Researcher: The target is a DUF1878 domain-containing protein from Terribacillus.

Its sequence is: MEEEKKSTLSFHLHLIAETGVLDKYPFRKLLIERNINEEEYAAVLKMLQRLNRLYKEQKEEGLLDYTSLLLEFVGMMPEKLYYWDVLLALREEKQDDTYKGLVDELILLDMKNRY

The starting nanobody, numbered sequentially like the target, is: QVQLVESGGGLVQAGGSLRLSCAASGLTFLIDYMAWFRRAPGKEREFVAAIKWNDGTTYYADSVKGRFTISRDHAKNTVSLQMNSLRPEDTAVYYCAAIVLPGSSGSSYPGGKVYWGQGTRVTVSA

Here is the predicted structure of the unmutated complex.
Amino acid sequence: MEEEKKSTLSFHLHLIAETGVLDKYPFRKLLIERNINEEEYAAVLKMLQRLNRLYKEQKEEGLLDYTSLLLEFVGMMPEKLYYWDVLLALREEKQDDTYKGLVDELILLDMKNRY
Amino acid sequence: QVQLVESGGGLVQAGGSLRLSCAASGLTFLIDYMAWFRRAPGKEREFVAAIKWNDGTTYYADSVKGRFTISRDHAKNTVSLQMNSLRPEDTAVYYCAAIVLPGSSGSSYPGGKVYWGQGTRVTVSA
């Protein structure tokens, strides 16, 4: 009974995925591919909201070195997620640009610090 | 094999001090940062302090500035965290991390990598 319901649910999810709807939502696609549960997802969102507030405050104060934000982003990421994949996915999430400024700055910072 | 081993945790009274250490093996020339993070019971892991490996630049969370000092020993591949004026809210498991950012340096890790220790417990009693 429970096994048959789970099998049917998996089949219905497959049918939905075949529509290509996830192609517009690379962050959601990443969460699914990495088997992120609801608690882990909520933690990532809470972290993003906090870091976005800090970014706006630091930018208003004229700060140019956002290394602390990158390190917090890295450290708060659930172990199933790799922080760089998340940054790239969020950058490509065209339907939601809430974190665009933060994400662009963290990607830029990472590129500048390689040398 | 990359290994990070933390030590120095324990029980201490408020106002006291502890020094944490993290010994790294199998990892040296590709590190961009060594860092400390902590996780209090029922809370999210949070950043504490970091040191840029090549030039020694340090970074601190606002909650620990002036009380904690991160330092490094290149010869021993160790990073230390001196924790002074400890408060009950500093109670947490402290994790050492070695961070390799994505990039062209070394090319062994084009997407970057973070290595974690297993953590050392710090309890600050009132």

Modeller: Every structure and effect on binding described here is computed rather than measured.

Researcher: The first trial is Y33→N + S104→K, in the binder's CDR1 and CDR3. What happens?

Modeller: The pair is predicted to impair binding, so the starting design remains the parent. Y33 rests against target T67 and L71, whereas the smaller asparagine reaches only L71. S104 grazes target R114, and lysine finds no stable partner. Lost ring packing may be the cost, though other contacts also rearrange.

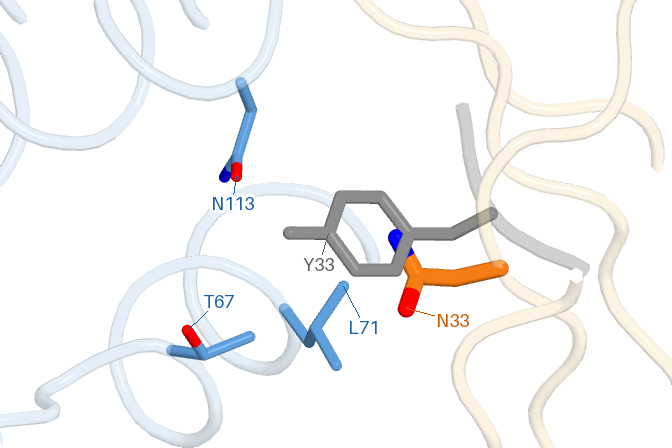
Y33→N beside target T67, L71 and N113, with the old side chain gray, the new one orange and target residues blue. In every panel, a dashed line is a polar contact in that particular model; the description keeps to bonds found in a majority of the models.

Researcher: What about A50→V + S104→Y, in CDR2 and CDR3?

Modeller: This is expected to be a much weaker binder. In the parent, A50 only brushes target L71, as S104 does target R114. Both side chains grow, but the variant cannot be placed reliably, so contacts offer no explanation.

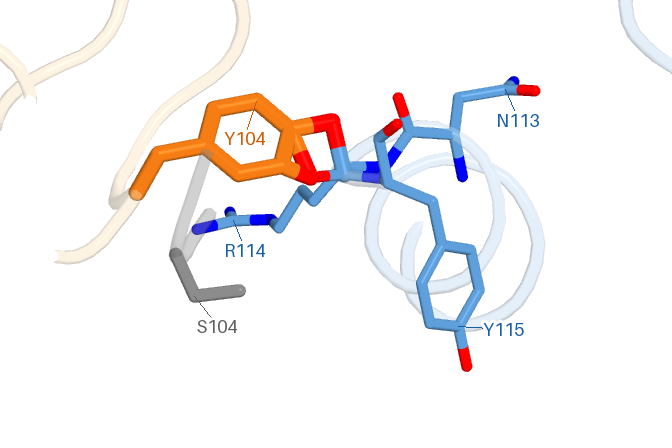
S104→Y near target N113, R114 and Y115.

Researcher: And Y59→K in CDR2 + G112→M in CDR3?

Modeller: They are predicted to impair binding severely. The parent's Y59 lies against target T67, and its G112 backbone hydrogen-bonds to target Y82. With no trustworthy arrangement for the variant, neither substitution can be singled out.

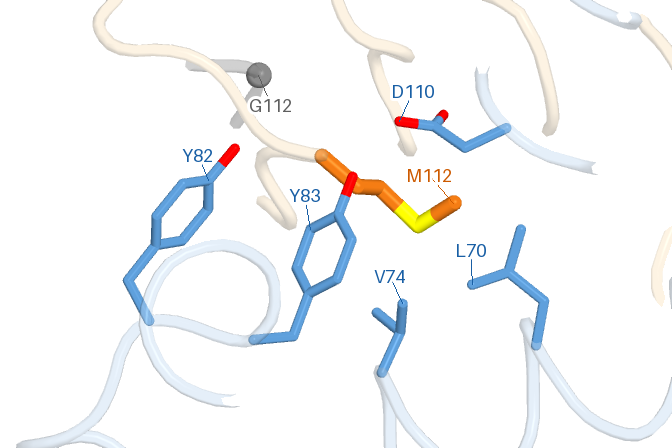
G112→M overlaid on the parent's pose, near target L70, V74, Y82 and Y83.

Researcher: How does G111→R + G112→F, replacing neighbouring CDR3 glycines, fare?

Modeller: Predicted binding is essentially unchanged, and the parent stays. The binder shifts, giving up both backbone hydrogen bonds to target Y82. F112 settles against target L70, V74 and Y83, bonding to Y83 through its backbone. R111 meets target Y83 and W84 but sits near the target's positive R114. New hydrophobic packing may be offset by that repulsion and by lost framework contacts with target L71.

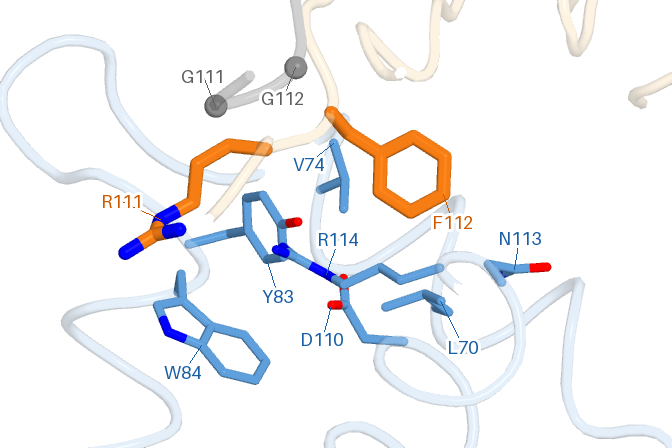
G111→R + G112→F, with the parent overlaid on the new pose, near target L70, V74, Y83, W84 and R114.

Researcher: What does Y59→L + G111→F do?

Modeller: A far weaker binder is expected. It removes the ring lying on target T67 and enlarges a glycine whose backbone bonds to target Y82. The modelled complex is too uncertain to show what replaces those contacts.

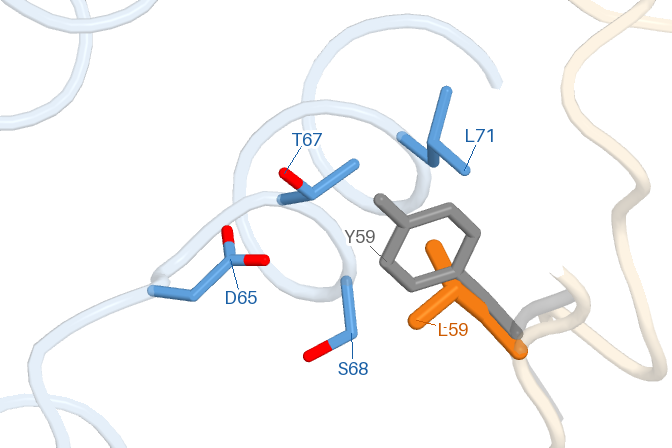
Y59→L beside target D65, T67, S68 and L71.

Researcher: What comes of D32→R in CDR1 + G106→D in CDR3?

Modeller: This trial is predicted to improve binding, and both substitutions enter the parent. D32 only skims target N113. Arginine forms a salt bridge with target D110, hydrogen-bonds to target Y83 and the backbone of D110 and N113, and leans on target R114 despite their shared charge. Binder K52 also engages target N113, while binder P102 leaves target W84 and D110. D106 has no lasting contact, so the likelier contributor is arginine, whose long, positive side chain can donate several hydrogen bonds.

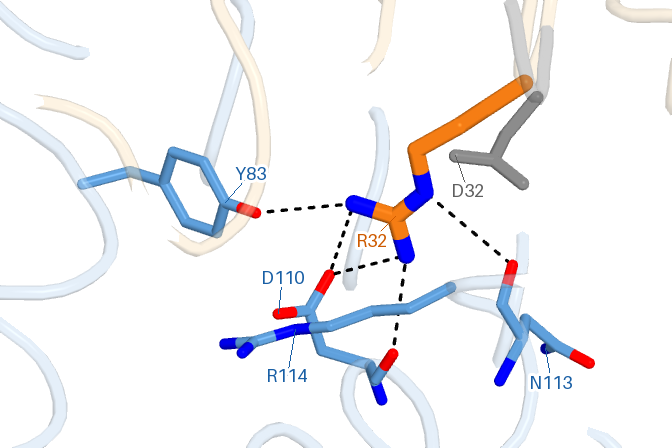
D32→R among target Y83, D110, N113 and R114.

Researcher: On that parent, what about Y59→F + S108→M, the latter in CDR3?

Modeller: Binding is predicted to be greatly impaired. In this parent, Y59 hydrogen-bonds to target D65. Phenylalanine still touches target T67 but lacks the hydroxyl for that bond. M108 loses serine's faint contact with target Y82, and binder R32 and K52 lose hydrogen bonding too. The hydroxyl may help position the binder, although the trial does not isolate it.

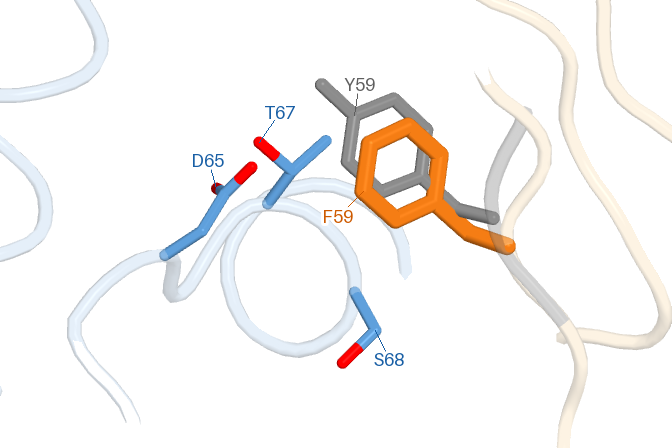
Y59→F beside target D65, T67 and S68.

Researcher: And the reversion R32→D + P110→R in CDR3?

Modeller: That is expected to be a weaker binder. Aspartate loses the whole arginine network, as might be expected of an acid near target D110. Binder R110 gives up proline's packing on target Y82, and the backbone bond from binder G111 to that tyrosine disappears.

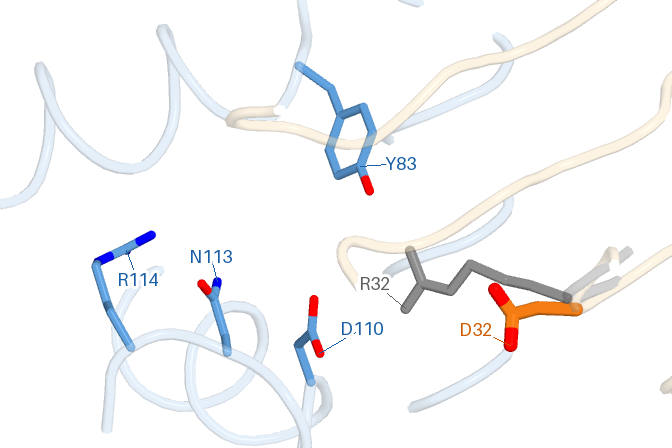
R32→D near target Y83, D110, N113 and R114.

Researcher: What is the effect of R32→K + Y109→L, in CDR1 and CDR3?

Modeller: It is predicted to impair binding sharply. Lysine keeps the charge yet merely grazes target N113, suggesting that arginine's reach and branched tip matter. L109 still contacts target Y82, as tyrosine does, but binder G111 and G112 lose their backbone bonds there. Either loop could account for the loss.

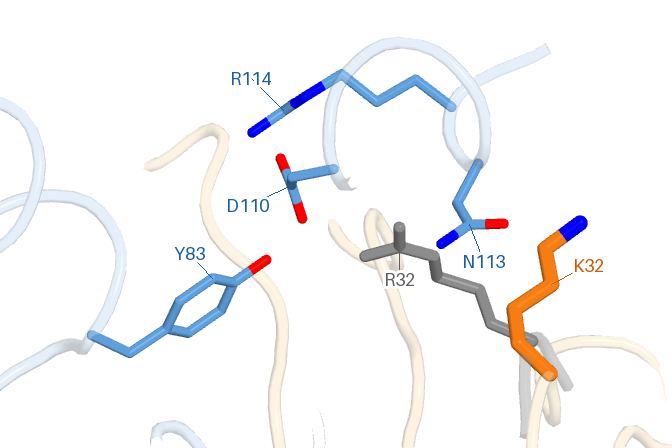
R32→K near target Y83, D110, N113 and R114.

Researcher: How about L101→I + S108→G, both in CDR3?

Modeller: The variant is expected to bind more weakly. L101 lies against target R114 and Y115, while isoleucine, branching nearer the backbone, hardly reaches R114. Binder position 108 stays in marginal contact with target Y82, and K52 no longer presses on target N113. Reduced packing is a plausible cause.

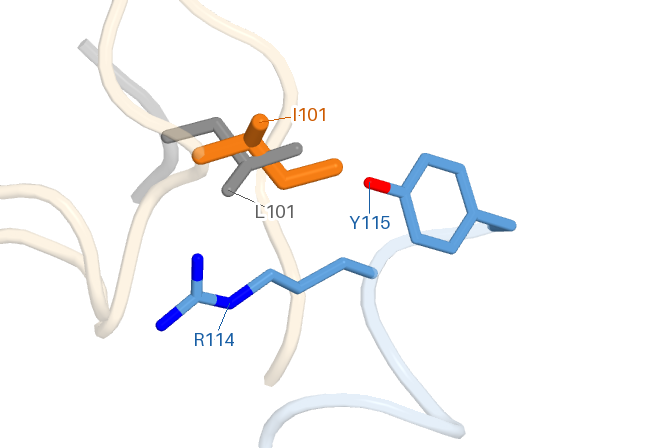
L101→I beside target R114 and Y115.

Researcher: In the same loop, what does S108→D + P110→G give?

Modeller: These substitutions are predicted to impair binding. D108 has no steady partner. G110 gains a backbone hydrogen bond to target R114 but loses proline's contact with target Y82. Binder I99 also slips off target V74, and K52 stops packing against target N113. Swapping rigid proline for glycine may loosen the loop.

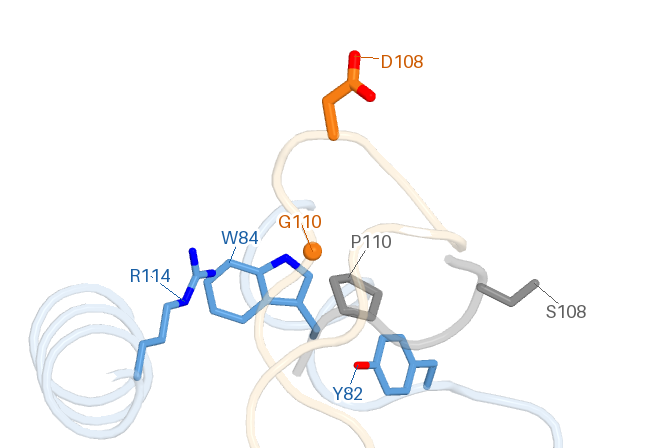
S108→D + P110→G near target Y82, W84 and R114.

Researcher: And Y33→F + P110→I?

Modeller: A weaker binder is expected. Phenylalanine preserves packing on target T67 and L71 but cannot make the hydrogen bond that this parent's Y33 forms with target N113. I110 trades contact with target Y82 for a backbone bond to target R114. Binder G112 gains one to target Y83, apparently without making up the difference.

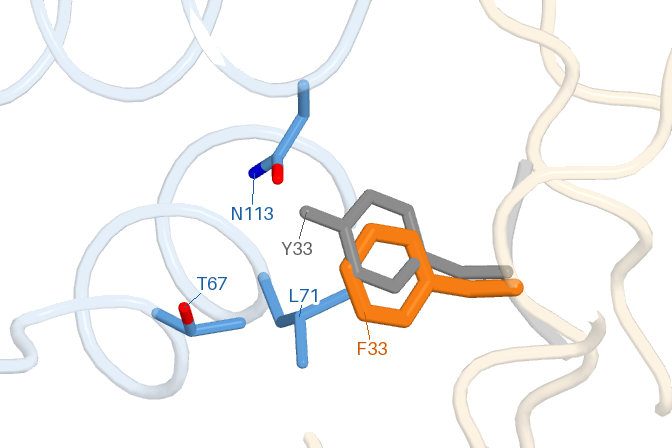
Y33→F beside target T67, L71 and N113.

Researcher: What happens with R32→L + Y59→N?

Modeller: Together they are predicted to impair binding heavily. Leucine touches target N113, but its nonpolar side chain cannot replace arginine's salt bridge or hydrogen bonds. N59 stays against target T67 without bonding to target D65, perhaps because it is too short.

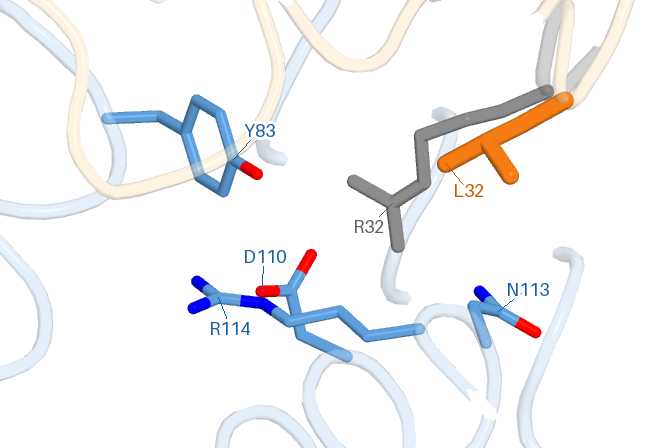
R32→L near target Y83, D110, N113 and R114.

Researcher: How does R32→W + G111→P compare with the parent?

Modeller: It is expected to be a much weaker binder. Tryptophan only rests on target N113, so bulk seems no substitute for arginine's polar network. P111 keeps the backbone bond to target Y82 but loses the one to Y83, possibly because proline lacks an amide hydrogen. Binder G112 also loses its bond to target Y82.

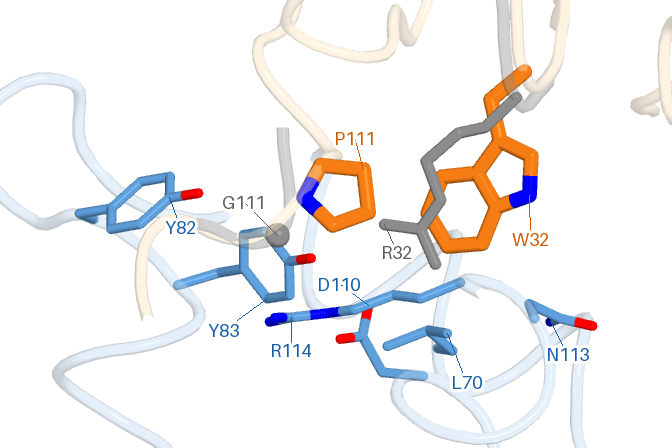
R32→W + G111→P near target Y82, Y83, D110, N113 and R114.

Researcher: What about R32→K + P110→Y?

Modeller: This pair is predicted to impair binding greatly. Lysine again misses the salt bridge, just brushing target N113 and Y115. Y110 makes a backbone hydrogen bond to target W84, but neither it nor binder Y109 now packs against target Y82. Both lysine trials point toward arginine, though both also disturb CDR3.

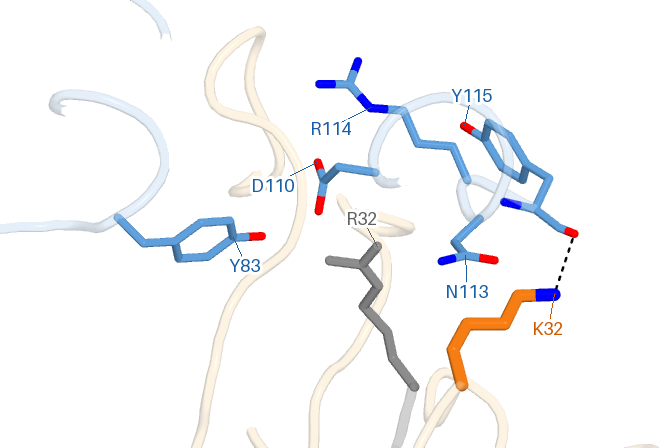
R32→K near target Y83, D110, N113, R114 and Y115.

Researcher: And Y59→Q + Y109→F?

Modeller: Much weaker binding is expected. Glutamine contacts target T67 and L71 but makes no bond to target D65, and binder K52 lets go of target N113. F109 retains the ring contact with target Y82, which makes position 59 the likelier source of the loss.

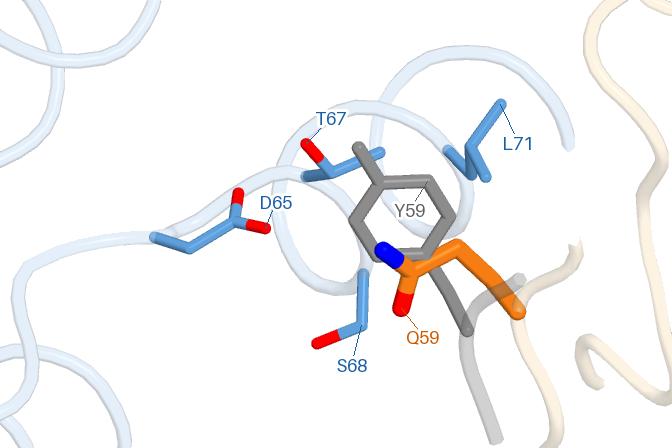
Y59→Q beside target D65, T67, S68 and L71.

Researcher: What does L101→G + G103→S, within CDR3, do?

Modeller: It is predicted to improve binding, and both substitutions join the parent. Glycine gives up leucine's packing on target R114 and Y115, and binder position 103 has no stable contact before or after. However, binder P102 now settles against target R114, and Y59 adds packing on target D65. Moving the flexible glycine may let the loop sit better, but the contacts explain this only partly.

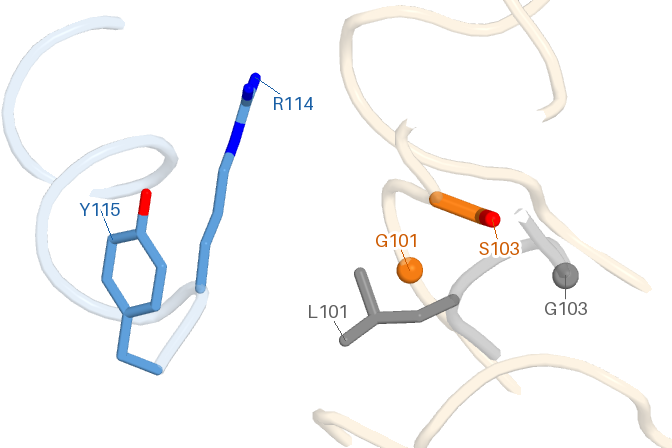
L101→G + G103→S near target R114 and Y115.

Researcher: From there, how does S108→Y + G111→F fare?

Modeller: The result is expected to be a far weaker binder, so the parent stands. F111 keeps the backbone bonds to target Y82 and Y83 and adds packing on target Y82, W84 and R114, while Y108 finds no lasting partner. Elsewhere, binder K52, Y59 and P102 lose packing on target N113, D65 and R114, respectively. Added bulk may disturb the wider fit, though the size of the loss is not clearly explained.

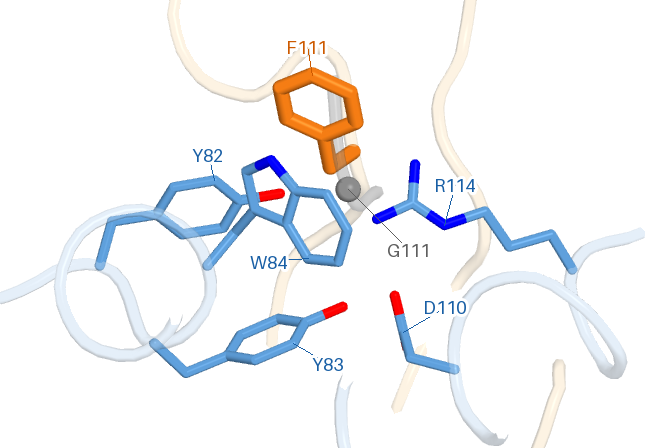
G111→F among target Y82, Y83, W84, D110 and R114.

Researcher: Which design comes out best overall?

Modeller: The one carrying D32→R + L101→G + G103→S + G106→D. It is expected to be a much stronger binder than the start, with moderate confidence in its modelled interface.

Its sequence is: QVQLVESGGGLVQAGGSLRLSCAASGLTFLIRYMAWFRRAPGKEREFVAAIKWNDGTTYYADSVKGRFTISRDHAKNTVSLQMNSLRPEDTAVYYCAAIVGPSSSDSSYPGGKVYWGQGTRVTVSA

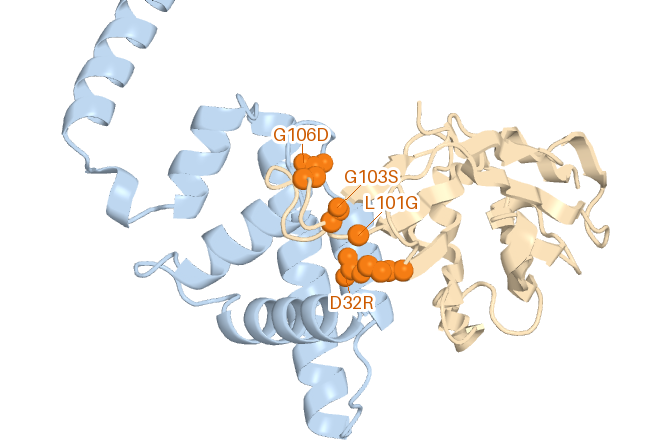
The final complex, with the target pale blue, the binder pale orange and side chains that differ from the start as orange spheres.

Researcher: So what does this target want from a binder?

Modeller: The predictions favor arginine at binder position 32, pairing with target D110 and bonding to the nearby backbone. They also favor tyrosines at 33 and 59, whose rings cover target T67 while their hydroxyls can reach target N113 and D65, respectively. Binder F37, R45, F47 and W116 line the target helix from L71 to G75, and K52 meets target N113, although no trial varies these.

In CDR3, the favored arrangement has Y109 and P110 against target Y82, with the G111–G112 backbone bonding to target Y82 and Y83. Hydrophobic binder I99 and V114 cover target V74. Glycine at 101 together with serine at 103 is preferred, perhaps because P102 can then lie against target R114.

Every trial pairs substitutions, so single-position lessons remain inferences. The predictions argue against replacing R32, even with lysine, replacing Y33 or Y59, even with phenylalanine, or removing P110. Larger residues at binder positions 111 and 112 bring no predicted gain in the combinations tried, even when they add contacts.